# A nanobody against a GntR family regulator from Aminobacter

This site on an Aminobacter DNA-binding transcriptional regulator of the GntR family posed a problem of mixed chemistry. Its strands presented aromatic and aliphatic side chains, with charged and polar groups close by. A binder had to cover the nonpolar surface while compensating any polar groups it took away from water.

Target sequence: MERVTLSRRKRPLSNEVCDRIVNDYIANGNVKPGSLLPSEKELTAKYDVSRVTLRAAIKSLHDRGLVSVRNGVGATVLPRPPVSSKIVHHLERLASLDKAASEAGKLLETEDLKWGESIVTPEISTKLRLPVGDPVYFVQRSKILDEARIAWTIDWLPTTIIDLDLIRSEFKGSLLDALLQHSELELNYADLEIVPQILNSEIAEHLGTPTGGPVLYLDTVVYGAAGQPDIWGQVWVLPEHVRFFIRRHMQF

Starting nanobody: QVQLVESGGGLVQPGGSLRLSCAASGFTLGDEYMTWVRQAPGKGPEWIAVIGEDETYTRTDSTKGRFTISRDNAKNTLYLQMTSLKPEDTALYYCAKATTIGSGLAIDYRGPGTQVTVSS

Predicted structure:
């Protein structure tokens, strides 16, 4: 039984179709950049899905920068993103750094894992819309690539929306991945801010590196279906190990 | 050696008031984040209030403005003034020294606590 692709988290059928199109035509090079995918009719027949489902899958490919879509022409495959020796974090979608590393054939290991309870400070209150002084959960850890510490992360979570013991038992290095697989949270979108910083003593100690060098601070708030902030994630990553990429369409 | 010793608990009738004290030694209380926490039987710990150098946080839901944290730096002592006490305020109250962890706070040391019982 293949649990990963059809898990009990009820992945939308269009997401499954999107992944199959990538595997069948794009990733293997069967359709070259500049060439069209098979027609909508051919793809609906191949995957045995509705036209509505297929159009949602094609829209997802477009939003990921894998195709361009023109009325009366169809979906044209775009050139792959530039090859990199770094972990490539694709900004157009919400994905863990662990998933980005896995897509590059790399394994991020987790060390210094600590779960705990804190109180809501004014900064946490602004990010999570929780009353100052209320309890809040956190999880912190370091990320290891090839025996080097490349990132340190803290995630902040309201105490009322998550079964912490369940998520701890299913945690494999990524809080986002654990939540998507095993919780009733309906995560909708995230806002990411990337801020270059100078390594201070706290972050440098966590990363096992001298102060004064560059670090990228990633500030992410993940929102649920009702527009409430469910997770505030803070990541400090050494810039030599990660590249951030997004394909921007001219439709702005 | 860091020590925190709470006092001022006891039995009080509903609607009554108490002032809890927490004597600190082995560190300068005014330089640290200090907090009061309570724990009722069979329940998890509940943060009540936090005081730092320039800031004070107090829960708004459970205490409804009835509890006030303060300190006397000259005496190295933390206080919790409790008013309009209710039976549900019955708990072990302890003070703690907190330290920062990223954007939040975590308990570093705690005292043994002082029992508050609100009963008629």
């Amino acid at each position: 039984m293949e649990r990963v692709t059809l898990s009990r988290r009820k992945r939308p059928l269009s997401n499954e179709v999107c992944d199959r199109i990538v595997n069948d035509y794009i990733a293997n090079g069967n359709v070259k950049p500049g060439s069209l995918l098979p027609s909508e009719k051919e793809l609906t027949a191949k995957y045995d899905v509705s036209r509505v489902t297929l159009r949602a899958a094609i829209k997802s490919l477009h939003d990921r920068g894998l195709v361009s879509v023109r009325n009366g022409v169809g979906a044209t495959v775009l050139p792959r993103p530039p090859v990199s020796s770094k972990i490539v974090h694709h900004l157009e979608r919400l994905a863990s750094l662990d998933k980005a590393a896995s897509e590059a054939g790399k394994l991020l290991e987790t060390e210094d894992l600590k779960w705990g309870e804190s109180i809501v400070t004014p900064e946490i209150s602004t990010k999570l819309r929780l009353p100052v002084g209320d309890p809040v959960y956190f999880v912190q850890r370091s990320k290891i690539l090839d025996e080097a510490r490349i990132a340190w992360t803290i995630d902040w979570l309201p105490t009322t929306i998550i079964d912490l013991d369940l998520i701890r038992s299913e945690f494999k290095g990524s809080l986002l991945d654990a939540l998507l697989q095993h919780s009733e949270l309906e995560l909708n979108y995230a806002d990411l801010e990337i801020v270059p910083q100078i390594l201070n003593s706290e972050i440098a100690e966590h990363l096992g590196t001298p102060t004064g060098g560059p670090v990228l601070y990633l500030d992410t708030v993940v929102y649920g279906a009702a527009g409430q902030p469910d997770i505030w994630g803070q990541v400090w990553v050494l810039p030599e190990h990660v590249r951030f990429f997004i394909r921007r369409h001219m439709q702005f | 050696q860091v020590q925190l010793v709470e006092s001022g608990g006891g039995l009080v009738q509903p609607g009554g008031s108490l002032r809890l004290s927490c004597a600190a030694s082995g560190f300068t209380l005014g330089d640290e984040y200090m907090t009061w926490v309570r724990q009722a039987p069979g329940k998890g710990p509940e943060w009540i209030a936090v005081i730092g150098e320039d800031e004070t946080y107090t829960r708004t839901d459970s205490t409804k403005g009835r509890f006030t944290i303060s300190r006397d730096n000259a005496k190295n002592t933390l206080y919790l003034q409790m008013t309009s006490l209710k039976p549900e305020d019955t708990a072990l109250y302890y003070c703690a020294k907190a330290t920062t962890i990223g954007s939040g706070l975590a308990i570093d040391y705690r005292g043994p606590g002082t029992q508050v019982t609100v009963s008629s």

All structures and outcomes here were computed, not measured. Numbering is sequential along each chain and follows no antibody scheme.

In the starting model, the binder's CDR3 placed I101 against target F138 and Q140, while the backbones of G102, S103 and L105 hydrogen-bonded to target E202, T121 and S118, respectively. Binder W47, V50 and Y57 covered neighboring surface, and R59 formed a salt bridge with target D134. Each mutant was made from the incumbent, the best design up to that point.

## T58P

The binder bearing T58P was predicted to perform about like the incumbent. In CDR2, threonine had only grazed target V132, and proline grazed V132 and G133. The position was probably too peripheral to matter much, and T58 stayed.

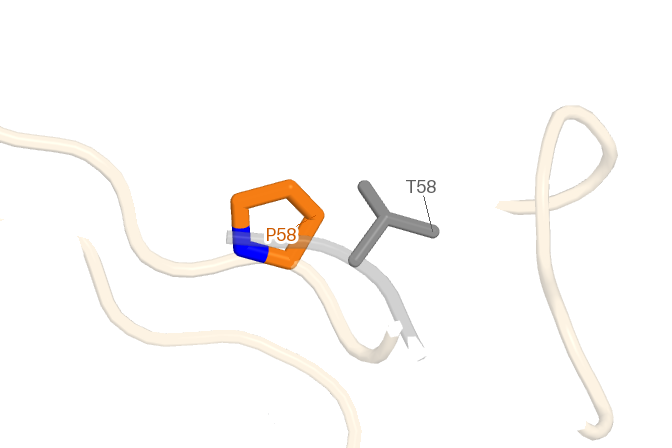
Binder T58P, with the old side chain gray and the new one orange; target residues, blue in other close-ups, are too distant to be drawn. These views use one predicted model apiece and draw its polar contacts as dashes; the text goes by what most predictions agree on, which may be fewer bonds.

## T56I and A106E

Adding T56I and A106E was expected to make binding tighter. In CDR3, A106 had merely brushed target S118, whereas glutamate formed a salt bridge with target K114. Position 56 in CDR2 made no lasting contact in either form. Elsewhere, binder Y57 gained packing against target T121, and binder R59 settled against target G133, hydrogen-bonding to its backbone.

The new charge pair was a plausible source of the gain, although neither change was tested alone. Both were carried forward.

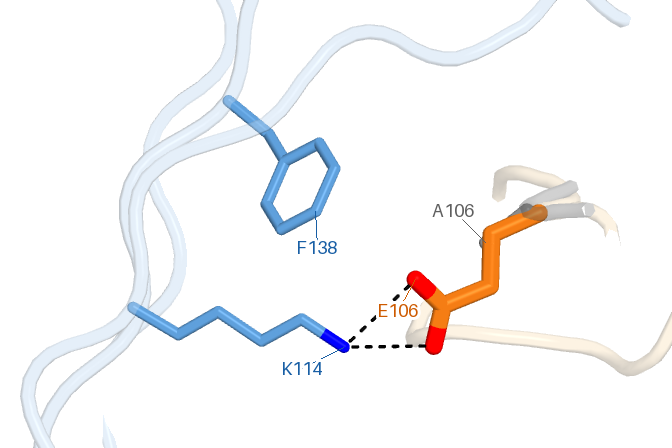
Binder A106E with target K114 and F138.

## G30S, A98L and T99R

Compared with the incumbent, G30S, A98L and T99R together produced tighter predicted binding. Neither position 30 in CDR1 nor position 98 in CDR3 held a steady contact before or after. T99 had also lacked one, and arginine brought a positive charge near target K114, ordinarily an unfavorable arrangement. Binder I101 gained packing against target W152, while binder R59 let go of target G133.

These contacts did not readily explain the improvement. All three changes entered the incumbent.

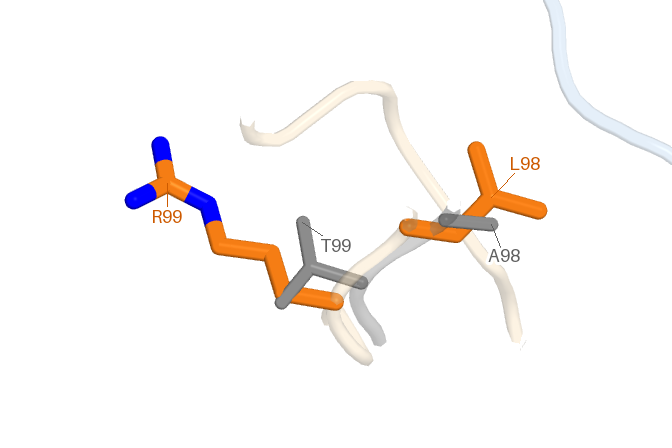
Binder T99R and A98L, with no target residue near enough to be drawn.

## G102Y

The mutant bearing G102Y fell far below the incumbent in the predictions. Glycine's backbone hydrogen bond to target E202 disappeared. Tyrosine instead hydrogen-bonded to target W152 and H206 and lay against W152, I154, E202, I203 and W236. Binder W47 and S103 also gained packing, but I101 lost its hold on target Q140, W152 and I154.

The ring apparently won its contacts at the expense of the backbone bond and its neighbor's fit. Glycine was retained.

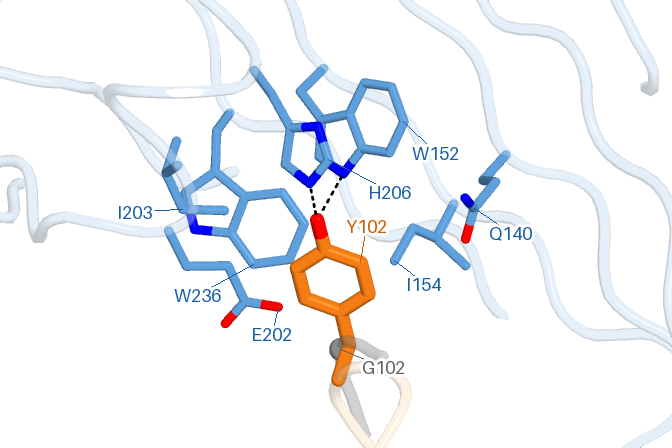
Binder G102Y among target residues including W152, I154, E202, H206 and W236.

## T58S

Introducing T58S was expected to make little difference to binding. Threonine had lightly touched target V132 and G133, and serine, a methyl group smaller, touched only V132. As with proline, the result suggested that little depended on this side chain. The incumbent stood.

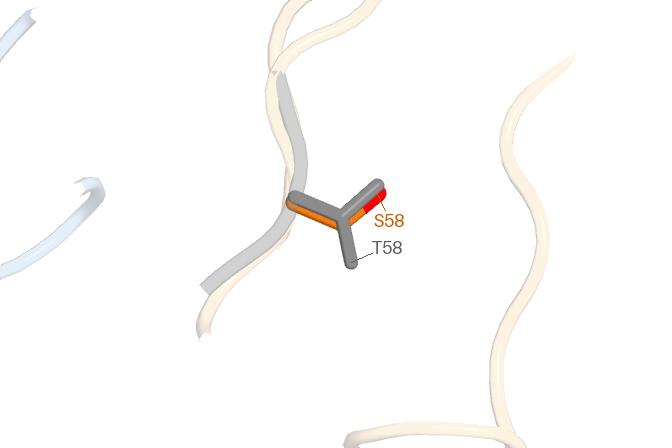
Binder T58S, with the old binder laid onto the new pose and no target residue close enough to be drawn.

## G104Q and L105F

G104Q and L105F, set against the incumbent, produced much looser predicted binding. Binder G104 had skimmed target S118, T121, I124 and W156, while L105 had bonded through its backbone to target S118 and rested against T121. The mutant could not be placed reliably, so its contacts were unknown. Crowding of CDR3 was a reasonable inference, but the two changes could not be separated. Neither was kept.

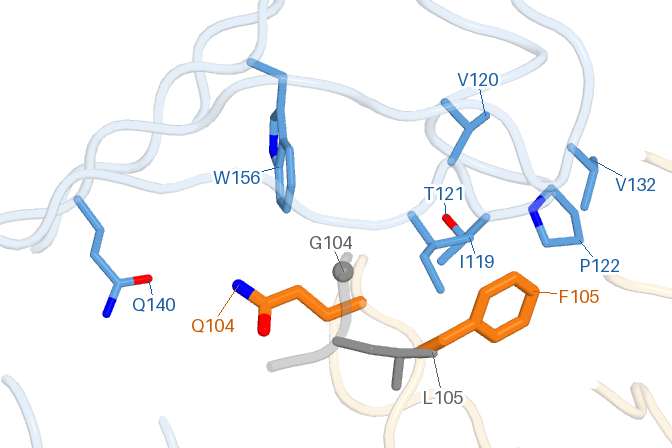
Binder L105F and G104Q near target residues including I119, T121, P122 and W156.

## L105H and E106V

The binder bearing L105H and E106V was predicted to underperform the incumbent. Histidine preserved the backbone bond to target S118 but lost leucine's packing against T121. Valine exchanged the salt bridge with target K114 for nonpolar contact with F138. Binder R59 regained target G133, and binder I101 lost target W152.

Losing the charge pair, the leucine packing or both could have accounted for the decline. L105 and E106 remained.

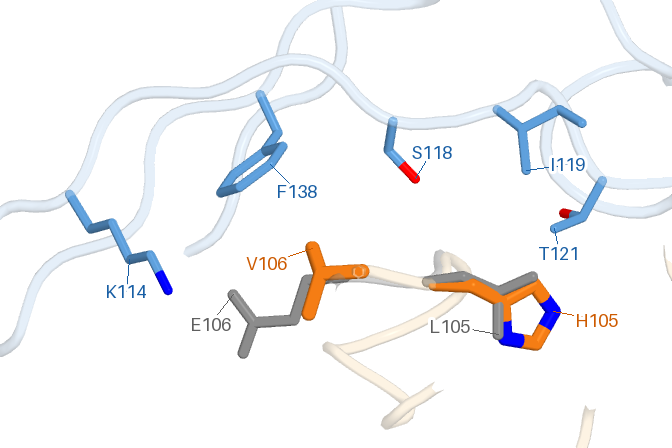
Binder L105H and E106V with target K114, S118, I119, T121 and F138.

## S103R

Adding S103R was expected to make binding far weaker. Serine had hydrogen-bonded to target E123 and Q234, nestled against E123 and W232, and engaged T121 through its backbone. No dependable pose emerged with arginine. Although target E123 offered an opposite charge, the long side chain probably lacked room, and the change was dropped.

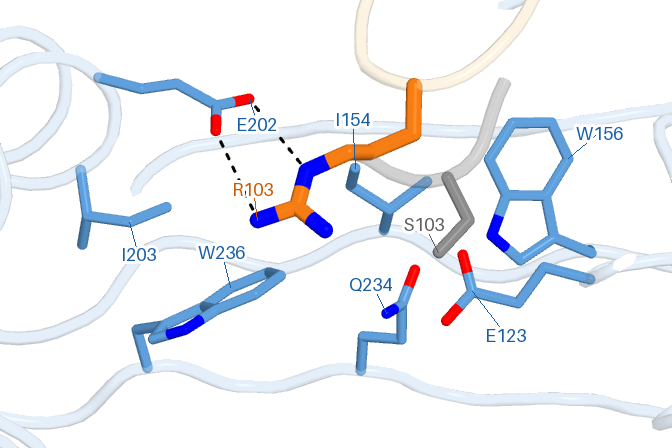
Binder S103R with target residues including E123, W156, E202 and Q234.

## S103M

Relative to the incumbent, S103M produced much looser computed binding. Methionine lacked the hydroxyl suited to target E123 and Q234, and the mutant's placement was uncertain. Because a neutral side chain fared as poorly as arginine, bulk seemed a likelier obstacle than charge, though lost hydrogen bonds remained a possibility. The incumbent was unchanged.

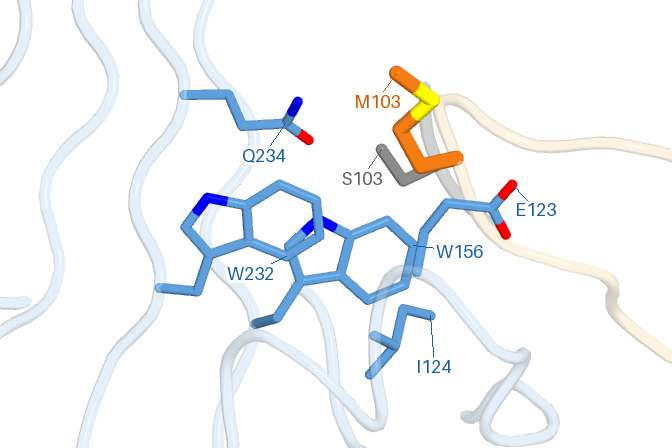
Binder S103M with target E123, I124, W156, W232 and Q234.

## S103G

The binder bearing S103G was predicted to outperform the incumbent. Glycine gave up serine's contacts with target E123 and W232, kept the backbone bond to T121, and now engaged Q234 through its backbone too. Binder I101 gained packing against target W156 while leaving Q140 and W152.

The hydroxyl thus appeared dispensable. Taken with arginine and methionine, glycine suggested that this position rewarded small size and a close backbone approach. S103G was carried forward.

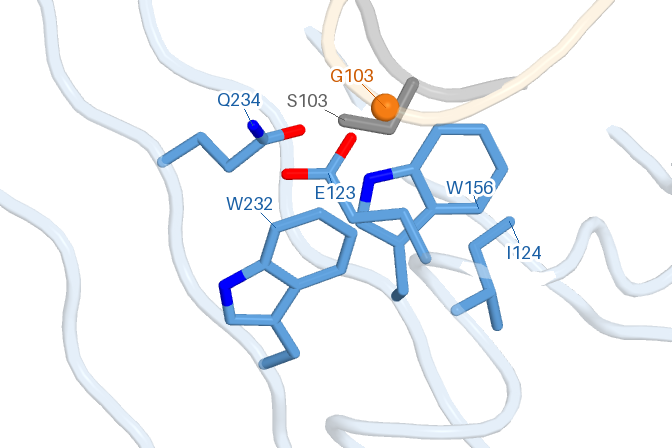
Binder S103G with target E123, I124, W156, W232 and Q234.

## I101Y, G103I and E106T

Combining I101Y, G103I and E106T was expected to weaken binding greatly. In the incumbent, I101 lay against target F138, I154 and W156, G103 bonded to target T121 and Q234, and E106 paired with target K114. The mutant had no trustworthy pose. Bulk at 103 fitted the earlier pattern, but the larger ring or the missing charge might also have contributed. None was adopted.

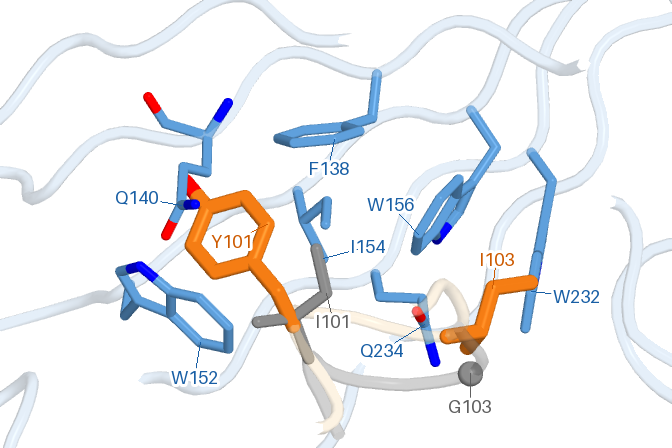
Binder I101Y and G103I, laid onto the earlier design's pose, near target residues including F138, I154, W156 and Q234.

## G102I

G102I gave far looser predicted binding than the incumbent. Glycine had offered its backbone to target E202, whereas the isoleucine mutant could not be positioned with confidence. Since both aromatic and branched replacements fared badly, the loop probably needed glycine's small size or conformational freedom here. G102 stayed.

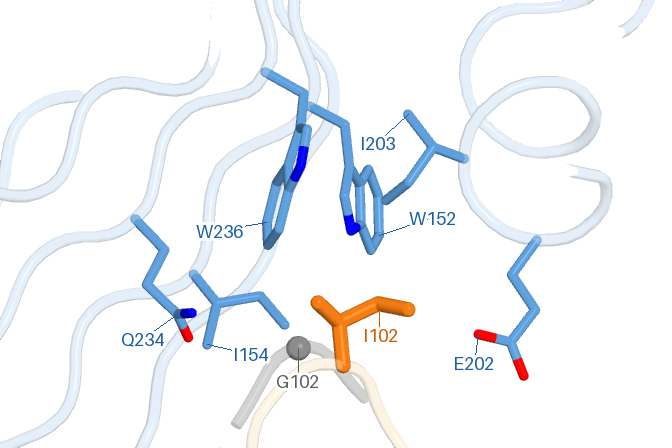
Binder G102I with target residues including W152, I154, E202 and W236.

## L105N

The mutant bearing L105N was predicted to trail the incumbent by a wide margin. Leucine had combined a backbone bond to target S118 with packing against T121, and asparagine yielded no reliable pose. A shorter, polar side chain presumably supported this stretch of the loop less well, and leucine was kept.

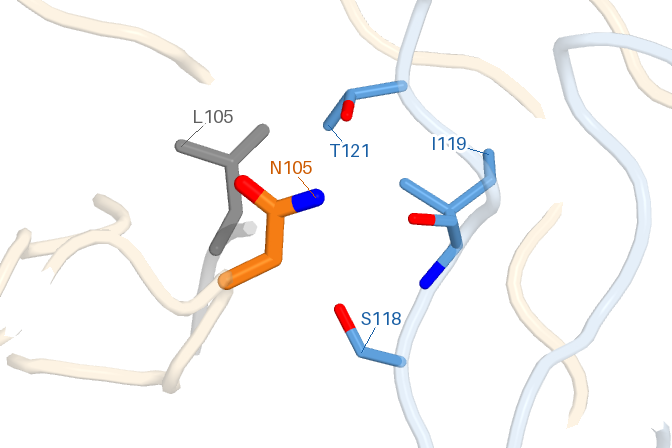
Binder L105N, laid onto the earlier design's pose, with target S118, I119 and T121.

## I101H and G103L

Adding I101H and G103L was expected to make binding much weaker. Histidine put a polar ring where isoleucine had met target F138, I154 and W156, and leucine added bulk where glycine had approached target T121 and Q234. The resulting pose was too uncertain to interpret. Crowding at 103 might have sufficed, so the effect of histidine remained unresolved. Both changes were discarded.

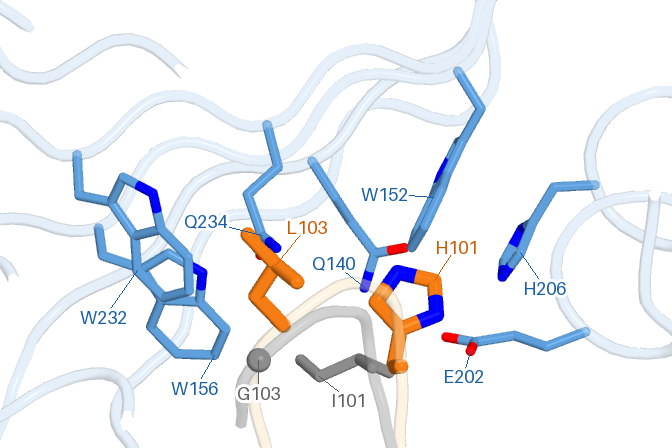
Binder G103L and I101H, laid onto the earlier design's pose, near target residues including W152, W156, W232 and Q234.

## The resulting design

The best design overall carried G30S, T56I, A98L, T99R, S103G and A106E. It was predicted to bind far better than the starting nanobody, with moderate confidence in the modelled interface.

Final sequence: QVQLVESGGGLVQPGGSLRLSCAASGFTLSDEYMTWVRQAPGKGPEWIAVIGEDEIYTRTDSTKGRFTISRDNAKNTLYLQMTSLKPEDTALYYCAKLRTIGGGLEIDYRGPGTQVTVSS

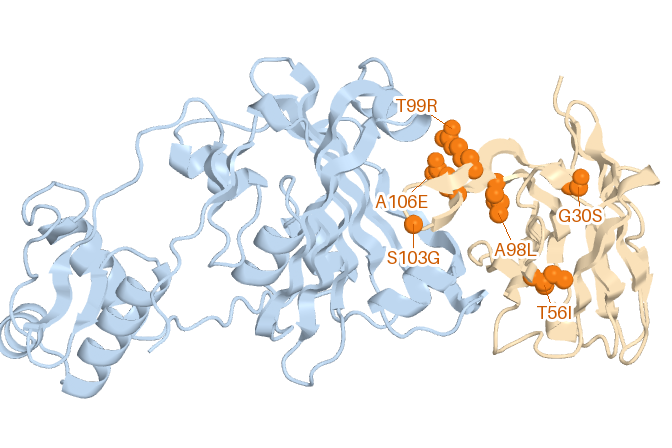
The whole final complex, with the target pale blue, the binder pale orange and side chains differing from the start as orange spheres.

## What this target wanted from a binder

The predictions favored a CDR3 that brought its backbone close to the target, with glycine at 102 bonding to target E202 and glycine at 103 to target T121 and Q234. Aliphatic side chains flanked this segment: I101 against target F138, I154 and W156, and L105 against target T121. An acidic residue at 106 complemented target K114. The preferences at 101 and 106 were less certain, since neither position was changed alone.

Outside CDR3, binder W47, V50 and Y57 supplied aromatic and nonpolar packing around target I119 and P122, and T60 had succeeded R59 in bonding to target D134. None of these was varied, and neighboring position 58 seemed indifferent to the changes tried.

Above all, the predictions disfavored bulk at 102 or 103, even when it added contacts, and a short polar residue in place of L105.